Sequence changes in a nanobody against an SbsA Ig-like domain-containing protein

The target is an SbsA Ig-like domain-containing protein from Cystobacterineae, and the binder is a nanobody. Every structure and every binding outcome described here is computed, and none has been measured. Residues are numbered sequentially along each chain.

Target sequence: MRRLLWVGLLGCAGCLEPGDPFLSAADTKPPEVVSTEPGPGGTVSARGTVQILFSERMETRTLRPGIAVFEGRVEVPLTVTAPPELEGEDGVERGDVPSTITVSAEAGSFTPGTAYTLVLRTLLTDSQGNPLAQEVRVPFRTEP

Starting nanobody sequence: EVQLVESGGGLVQAGGSLRLSCVASGIDFSTHQLAWYRQPPGNERDWVATIWFSATLYADSVKGRFTVSRDNAKNTLYLQMNSLEPEDTATYYCWDYNINIWGQGTLVTVSS

The two are predicted to dock like this:
Amino acid sequence: MRRLLWVGLLGCAGCLEPGDPFLSAADTKPPEVVSTEPGPGGTVSARGTVQILFSERMETRTLRPGIAVFEGRVEVPLTVTAPPELEGEDGVERGDVPSTITVSAEAGSFTPGTAYTLVLRTLLTDSQGNPLAQEVRVPFRTEP
Amino acid sequence: EVQLVESGGGLVQAGGSLRLSCVASGIDFSTHQLAWYRQPPGNERDWVATIWFSATLYADSVKGRFTVSRDNAKNTLYLQMNSLEPEDTATYYCWDYNINIWGQGTLVTVSS
Repeated sequence: MRRLLWVGLLGCAGCLEPGDPFLSAADTKPPEVVSTEPGPGGTVSARGTVQILFSERMETRTLRPGIAVFEGRVEVPLTVTAPPELEGEDGVERGDVPSTITVSAEAGSFTPGTAYTLVLRTLLTDSQGNPLAQEVRVPFRTEP
Repeated sequence: EVQLVESGGGLVQAGGSLRLSCVASGIDFSTHQLAWYRQPPGNERDWVATIWFSATLYADSVKGRFTVSRDNAKNTLYLQMNSLEPEDTATYYCWDYNINIWGQGTLVTVSS
């Protein structure tokens, strides 16, 4: 068996391991980046959006610090749109529902004909505090 | 007016197959996240499958037996259900995540 059992350490000055895969409090998997639009190496209109499908509902407070877009080394100011709250509307438990996050340039447009990198950081967590297991980088470009 | 209308439900013996359809009107859902949910009698509505562009996700209880797909030209979402079990008995709903609209549901009954 190559799997490790992880146990949350109560009372350790906040040194709980993120994304405990077994037994300590909940048997909850880390969230995953399932797909992006555009996909890696893809193209979008400069006035368009970048969208991310996560495997589950993400913690809203982690979205802005966890999501970045770079032109080279320069971070682009972004607007991040979270999905609407759907609790109780249909009796559906939202913690494991796949969710789509939409990202656009705060200025209303990216620069046309330009290469960018979407960066999804391990600061991103699900609603239970399990972090993204590893950083995801997605190159894309805008149409001229 | 935006509507989602499911069809294809019915009575089937265990081990059988059904294909459900969900036709959207009043909207182009080609860029939307779409899902199937099911509500077993007397229970909560449970997530079954999700599709977004070419990406698909499945609940563990249906992996390998169910396939979600869509035909954007027909504005139709599909659920192919194979190797059906009595536990699959439920009302099946399609859902458009982006606009939070549900269909009215189609009943699937799997007899042992």

1. The first mutant carries three replacements in the nanobody: Leu34Thr in CDR1, Trp52Phe in CDR2 and Tyr97Asp in CDR3. Leu34 has no steady contact with the target. Trp52 lies across a broad patch of it, touching Ser35, Thr36, Glu37, Gln51, Ile52, Leu53 and Thr100. Tyr97 rests against Pro83 and Ser99, and its side chain hydrogen-bonds to the backbone of Thr100. The triple mutant is a better predicted binder than the starting sequence, so it becomes the parent sequence. The modelled pose shifts. Phe52 keeps Glu37, Gln51, Leu53 and Thr100, while Asp97 keeps only Pro83. Elsewhere, the backbone of Thr31 and the residue Asn98 each gain a hydrogen bond to target Gln51, and Asn100 now sits against Pro84. The three replacements arrive together, so none can be credited alone.

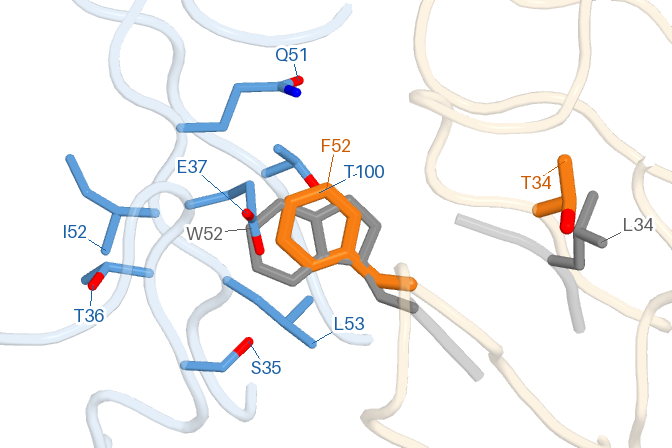
Close-up of Trp52Phe and Leu34Thr, with the old side chains in gray, the new ones in orange and target residues Ser35, Thr36, Glu37, Gln51, Ile52, Leu53 and Thr100 in blue. Here and below, any dashes link polar atoms that lie close in one sampled model; the text goes by what most predictions agree on, which may be fewer bonds.

2. Next comes a single replacement in CDR2, Phe53Gly. In the parent sequence, the Phe53 ring lies against target Glu37. Computed binding goes down sharply, and the parent sequence stays as it was. The model no longer places the mutant reliably on the target, so there are no new contacts to read. Glycine has no side chain, and the likely reason is simply that the contact made by the ring is gone.

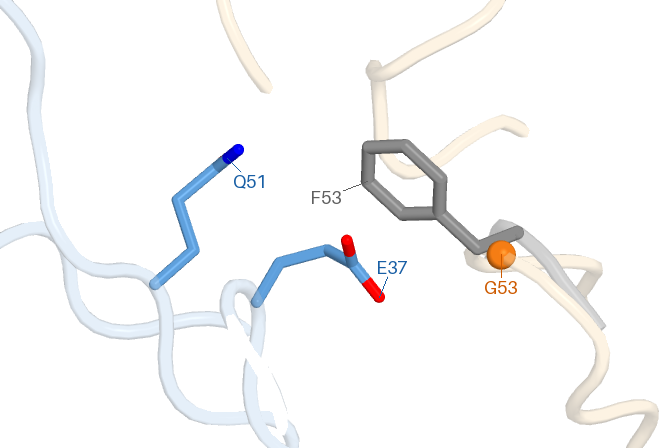
Close-up of Phe53Gly with target residues Glu37 and Gln51.

3. Gln33Glu changes one residue in CDR1. The Gln33 side chain hydrogen-bonds to the backbone of Pro98 in the target. This mutant is superior by the score, and it becomes the new parent sequence. Glu33 turns to Thr100, hydrogen-bonding both to its backbone and to the residue's own side chain. There is a cost nearby: Asp97 leaves Pro83, and Asn98 loses its hydrogen bond to Gln51. A plausible reading is that the negatively charged glutamate hydrogen-bonds more strongly with this polar spot than the neutral glutamine did.

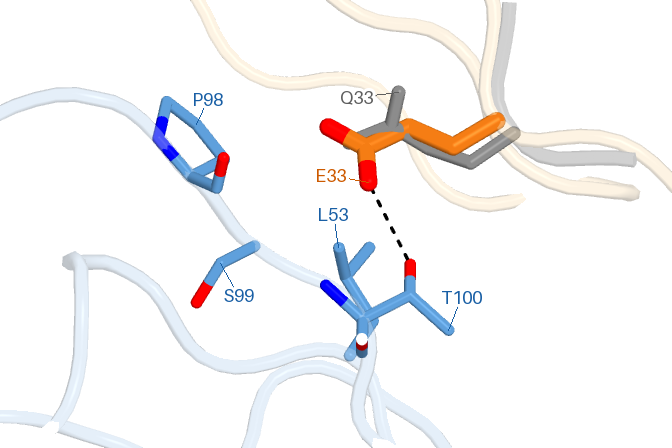
Close-up of Gln33Glu with target residues Leu53, Pro98, Ser99 and Thr100.

4. Three replacements now put starting residues back: Glu33Gln, Phe52Trp and Asp97Tyr. Before the change, Glu33 holds Thr100 through its hydrogen bonds, Phe52 covers Glu37, Gln51, Leu53 and Thr100, and Asp97 makes only slight contact with Pro84 and Thr100. Predicted binding is much weaker, and the parent sequence is kept. Yet the contacts look generous. Gln33 touches Pro98 and hydrogen-bonds to Thr100, Trp52 adds Ser35 and Thr36 to its patch, and Tyr97 reaches Pro83, Ser99 and Thr100, with a side-chain hydrogen bond to the Thr100 backbone. The contacts therefore don't explain the drop, and the trial cannot say which reversal matters most.

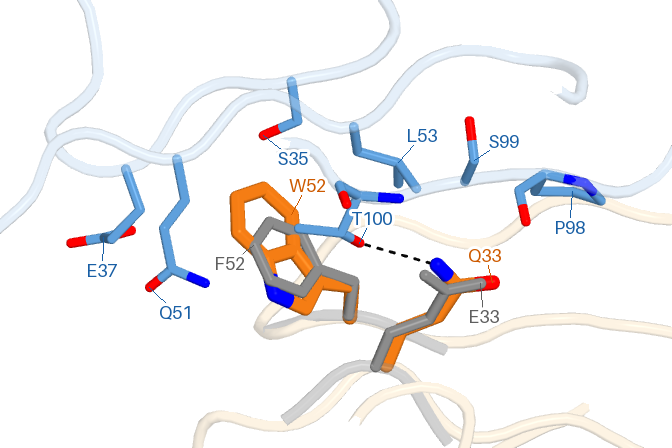
Close-up of Phe52Trp and Glu33Gln with target residues Ser35, Glu37, Gln51, Leu53, Pro98, Ser99 and Thr100.

5. Ala55Val enlarges a small CDR2 side chain. Ala55 sits at the edge of the interface, in marginal contact with Val34, Ser35 and Leu53 of the target. The replacement is computed to be favorable, and the mutant becomes the parent sequence. Val55 has the same marginal neighbors as before. Around it, Phe52 gains contact with Ser35, while Thr50 loses its firmer contact with Pro98. Valine is larger and more nonpolar than alanine, which probably suits a place beside Val34 and Leu53, though the change in contacts is small.

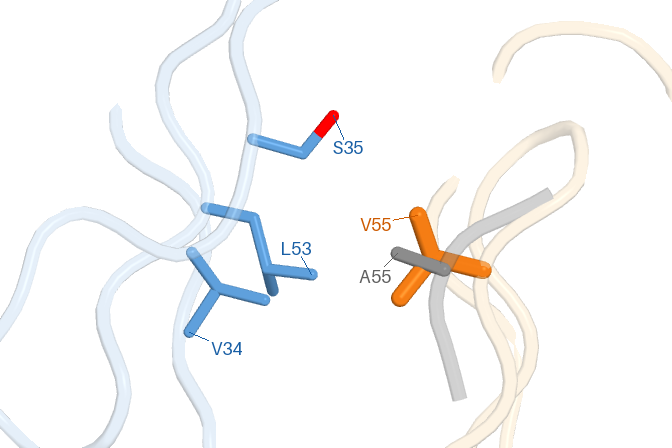
Close-up of Ala55Val with target residues Val34, Ser35 and Leu53.

6. Ile99Leu, in CDR3, swaps one nonpolar side chain for another of equal size. Ile99 makes only light contact with Pro84 and Leu86. The mutant is a far poorer predicted binder and is not carried forward. Leu99 keeps a light touch on Pro84 alone. Asp97 gains a hydrogen bond to the Thr100 backbone and Asn100 reaches Leu86, but Phe52 lets go of Ser35. Size and polarity barely change here, so the difference in branching may matter, but the contacts don't account for so large a loss.

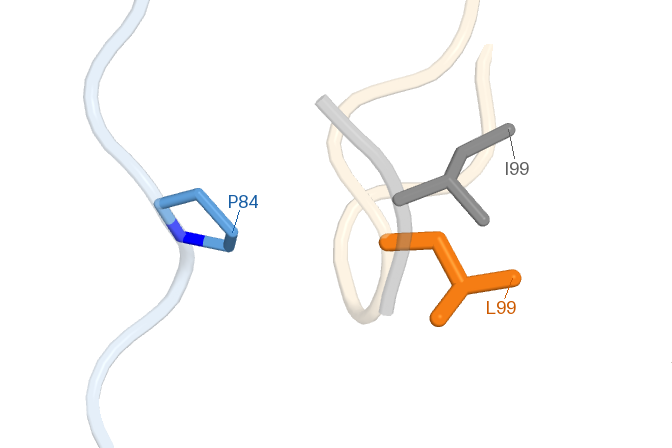
Close-up of Ile99Leu with target residue Pro84.

7. This mutant combines Phe53Leu in CDR2 with Trp95Tyr and Asp97Asn in CDR3. Phe53 lies on Glu37, Trp95 lies on Leu86, and Asp97 grazes Pro83, Pro84 and Thr100. By the score it is greatly inferior, and the parent sequence stands. No dependable placement on the target comes out of the model. Two aromatic side chains shrink at once, which may be part of the problem, but the trial cannot separate the three replacements.

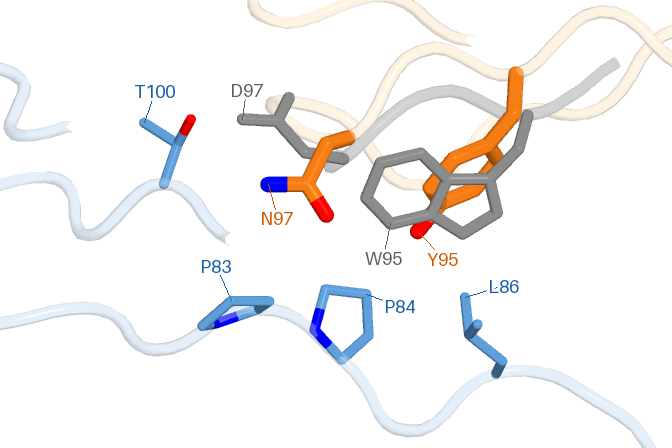
Close-up of Asp97Asn and Trp95Tyr with target residues Pro83, Pro84, Leu86 and Thr100.

8. Phe52His tests CDR2 position 52 by itself. Phe52 touches Ser35, Glu37, Gln51 and Leu53 in the parent sequence. The replacement is computed to be unfavorable, and it is dropped. His52 contacts and hydrogen-bonds to Gln51, but the other three neighbors are lost. Histidine is aromatic too, but smaller and more polar than phenylalanine, so it likely makes a poorer cover for this mixed patch.

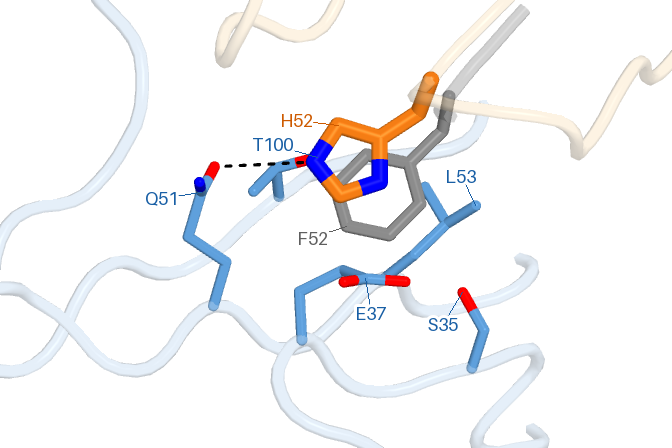
Close-up of Phe52His with target residues Ser35, Glu37, Gln51, Leu53 and Thr100.

9. Thr50Asp and Phe53Asp in CDR2 are joined by Ile101Leu in CDR3. Thr50 touches Pro98 lightly, Phe53 lies on Glu37, and Ile101 has a slight contact with Leu86. Computed binding goes down by a wide margin, leaving the parent sequence in place. The mutant has no reliable modelled pose. Aspartate at 53 would replace a ring with a negative charge near the negatively charged Glu37, a possible source of trouble, although the other two replacements may contribute.

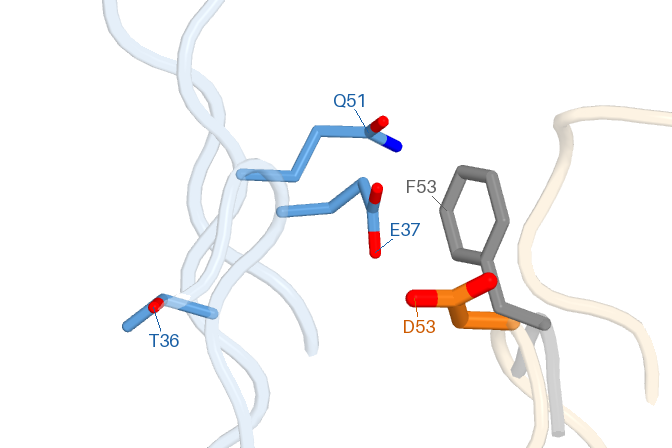
Close-up of Phe53Asp, the variant laid onto the earlier design's pose, with target residues Thr36, Glu37 and Gln51.

10. Asn100Leu replaces a polar CDR3 residue with a nonpolar one. Asn100 sits against target Pro84. Predicted binding is essentially unchanged, and the parent sequence is retained. Leu100 still contacts Pro84 and adds a backbone-to-backbone hydrogen bond with Glu87. Ile99 moves onto Leu86 while Trp95 comes off it. These gains and losses may roughly cancel.

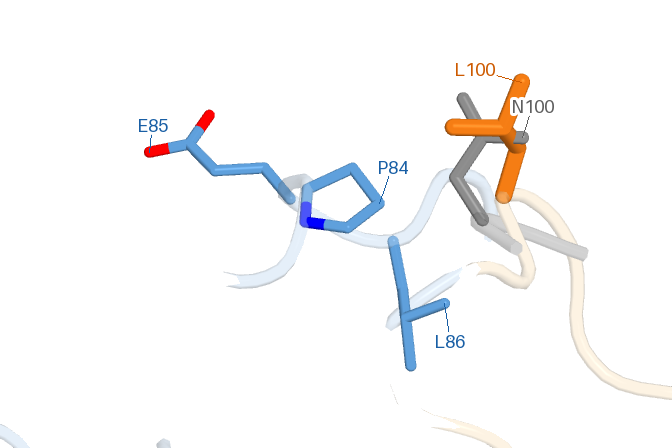
Close-up of Asn100Leu with target residues Pro84, Glu85 and Leu86.

11. Here Phe53Tyr and Ala59Gln in CDR2 are combined with Trp95Asp in CDR3. Phe53 contacts Glu37, Trp95 contacts Leu86, and Ala59 has no steady contact with the target. The mutant is a much poorer predicted binder, and none of its replacements is kept. Again the model gives no trustworthy pose. Tyrosine keeps an aromatic ring at 53, whereas aspartate removes one at 95, but this trial alone cannot assign the loss.

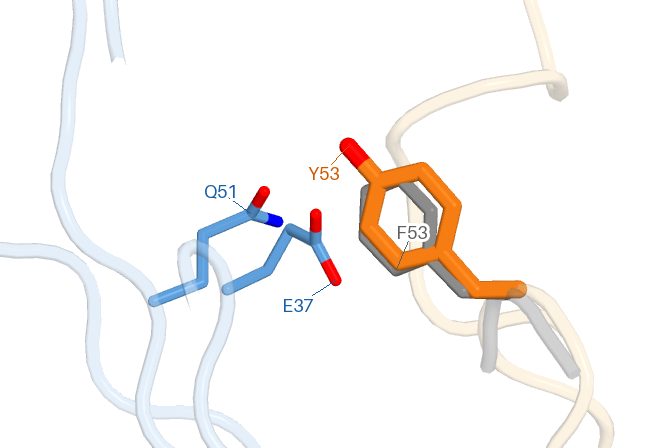
Close-up of Phe53Tyr, the variant laid onto the earlier design's pose, with target residues Glu37 and Gln51.

12. Trp95Asp is now made alone. As before, Trp95 in CDR3 rests on Leu86 of the target. Predicted binding is far weaker, and the parent sequence does not change. The pose is once more unreliable. This single replacement is thus enough to cause a large predicted loss, so it could account for much of the previous one. Aspartate is small and charged, probably a bad match for the nonpolar Leu86.

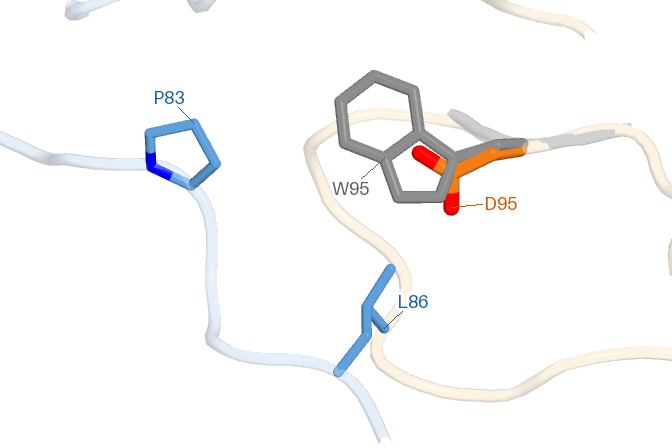
Close-up of Trp95Asp, the variant laid onto the earlier design's pose, with target residues Pro83 and Leu86.

13. Ala59Val adds bulk at a CDR2 position that has no steady contact with the target. By the score, the mutant is level with the parent sequence, which remains in use. Val59 makes no steady contact either. A salt bridge appears elsewhere, between Glu44 of the nanobody and Arg94 of the target, without a visible gain in the prediction. A position facing away from direct contact would be expected to tolerate such a change.

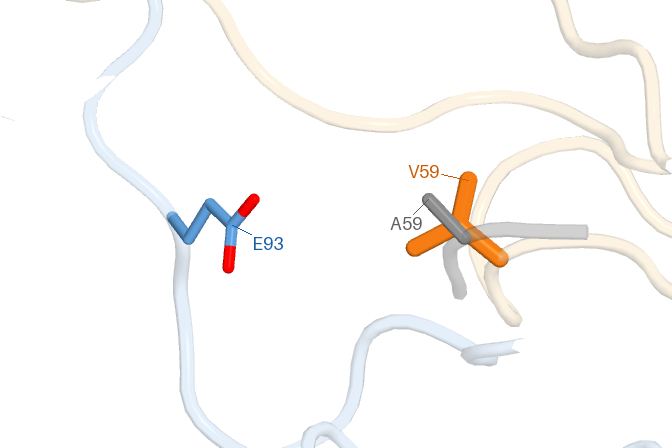
Close-up of Ala59Val with target residue Glu93.

14. Phe52Ile returns to CDR2 position 52, where Phe52 touches Ser35, Glu37, Gln51 and Leu53. The replacement is computed to be highly unfavorable, and the parent sequence is kept. No dependable pose remains. Isoleucine is nonpolar but lacks a ring, which suggests that an oily side chain is not sufficient here and that the flat aromatic surface matters.

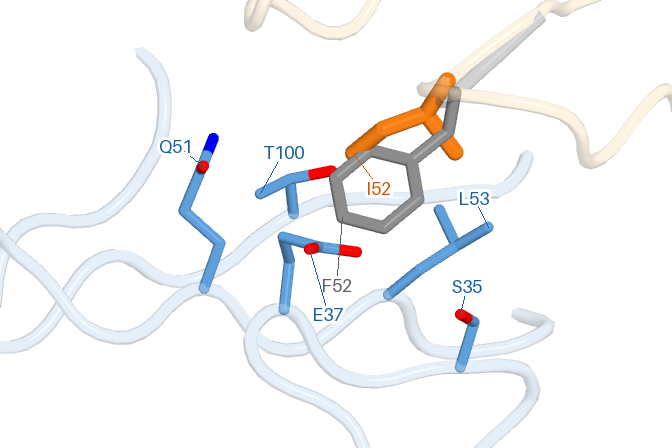
Close-up of Phe52Ile, the variant laid onto the earlier design's pose, with target residues Ser35, Glu37, Gln51, Leu53 and Thr100.

15. Phe53Gly appears again, this time in a parent sequence that also has Glu33 and Val55. Phe53 still lies on Glu37. The mutant is inferior by a large margin, and it is set aside. As in the earlier test, the modelled placement is unreliable. The two newer residues evidently do not make up for the missing ring.

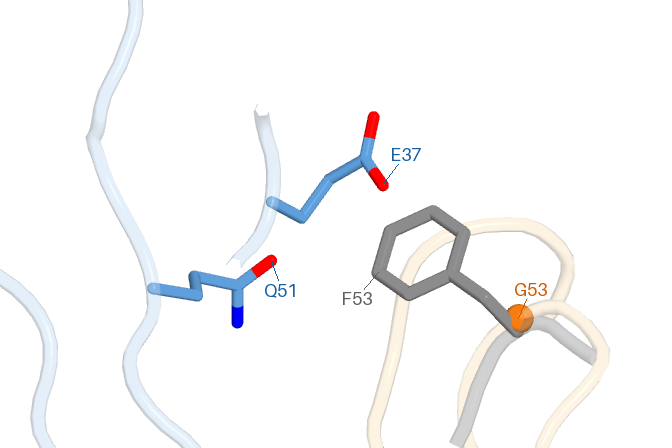
Close-up of Phe53Gly with target residues Glu37 and Gln51.

16. Glu33Leu, Thr50Leu and Ile101Val are made together. Glu33 touches Ser99 and Thr100 and hydrogen-bonds to both the backbone and side chain of Thr100. Thr50 lightly meets Pro98, and Ile101 lightly meets Leu86. Computed binding falls steeply, and the parent sequence stays. Leu33 still touches Ser99 and Thr100 but has no hydrogen bonds, Leu50 settles more firmly on Pro98, and Val101 loses its contact. Asp97 also gains a salt bridge with target Arg57. Losing the polar links at 33 may weigh most, but the trial doesn't isolate it.

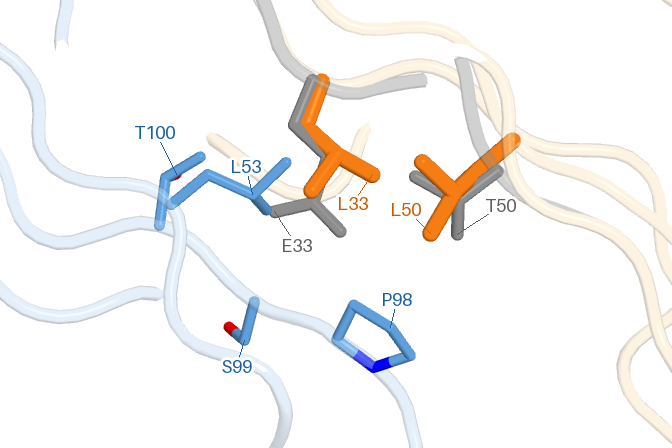
Close-up of Glu33Leu and Thr50Leu with target residues Leu53, Pro98, Ser99 and Thr100.

17. Thr50Lys puts a long, positively charged side chain in CDR2, where Thr50 has only slight contact with Pro98. The mutant is a far poorer predicted binder, so the parent sequence continues. Lys50 does hydrogen-bond to the Pro98 backbone. However, Glu33 loses its contact with Ser99 and its hydrogen bond to the Thr100 backbone, and the Thr31 backbone loses its bond to Gln51. The larger side chain probably disturbs better contacts around it.

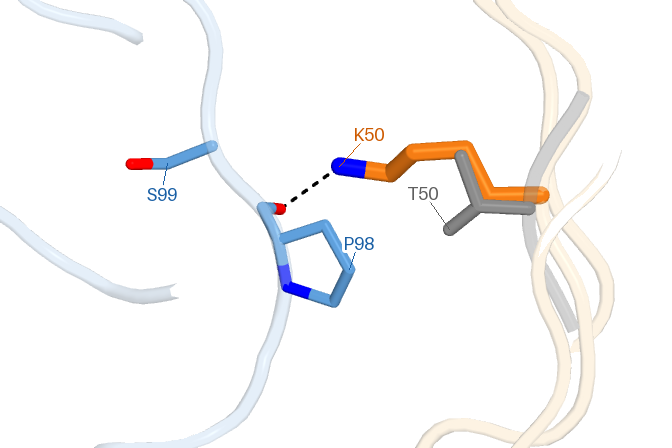
Close-up of Thr50Lys with target residues Pro98 and Ser99.

18. The last mutant joins Leu57Val in CDR2 with Asp97Gly and Ile99Val in CDR3. Leu57 touches Val34 and Pro98, while Asp97 and Ile99 make only light contacts around Pro83, Pro84, Leu86 and Thr100. Predicted binding is much weaker, and the parent sequence is unchanged. Val57 keeps Pro98 but loses Val34, and neither Gly97 nor Val99 has a steady contact. Asn98 gains a hydrogen bond to Gln51. All three side chains become smaller, so lost contact is a likely cause, with no way to divide it among them.

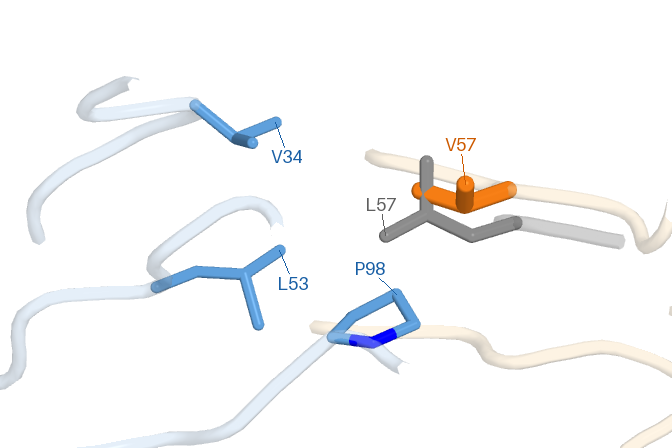
Close-up of Leu57Val with target residues Val34, Leu53 and Pro98.

The best design overall is the parent sequence set by Ala55Val. It differs from the start by Gln33Glu, Leu34Thr, Trp52Phe, Ala55Val and Tyr97Asp, and is computed to be a far better binder than the start.

Final nanobody sequence: EVQLVESGGGLVQAGGSLRLSCVASGIDFSTHETAWYRQPPGNERDWVATIFFSVTLYADSVKGRFTVSRDNAKNTLYLQMNSLEPEDTATYYCWDDNINIWGQGTLVTVSS

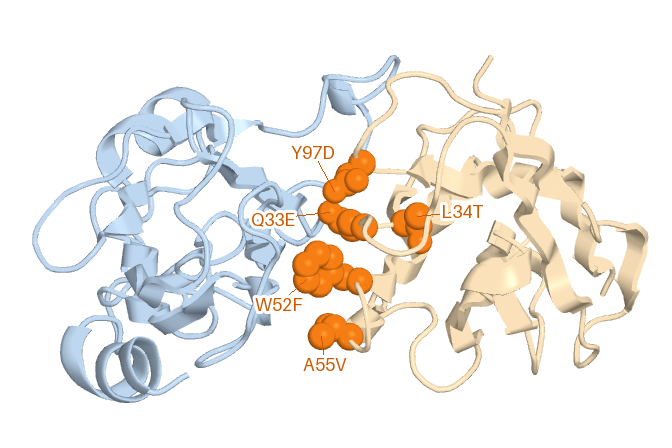
The whole final complex, with the target in pale blue, the nanobody in pale orange and the side chains that differ from the start as orange spheres.

What this target wants from a binder, as far as the predictions go, is a few well-placed aromatic side chains and one acidic residue. At 52, they favor phenylalanine, which covers Ser35, Glu37, Gln51 and Leu53; histidine is worse and isoleucine far worse, while tryptophan was tested against it only in a group. At 53, the phenylalanine on Glu37 should stay: glycine fails twice alone, and leucine, aspartate and tyrosine fail in combinations. At 95, tryptophan suits Leu86 and aspartate does not; tyrosine remains unresolved.

Position 33 favors glutamate, which hydrogen-bonds to Thr100. Glutamine is the poorer choice in a direct comparison, and leucine appears only in a failed group. Valine at 55 is a modest nonpolar fit beside Val34 and Leu53. Leu57, on Val34 and Pro98, is worth keeping, though its only test was a shared one.

Light contact does not mean freedom to change. Lysine at 50 and leucine at 99 are both predicted to be costly, so threonine and isoleucine are the safer choices. Positions 59 and 100 look more tolerant, at least of valine and leucine respectively. The value of Thr34 and Asp97 is unsettled, because neither was tested alone. The predictions warn most clearly against removing the ring at 53, placing a negative charge at 95 or judging a mutant by its number of contacts.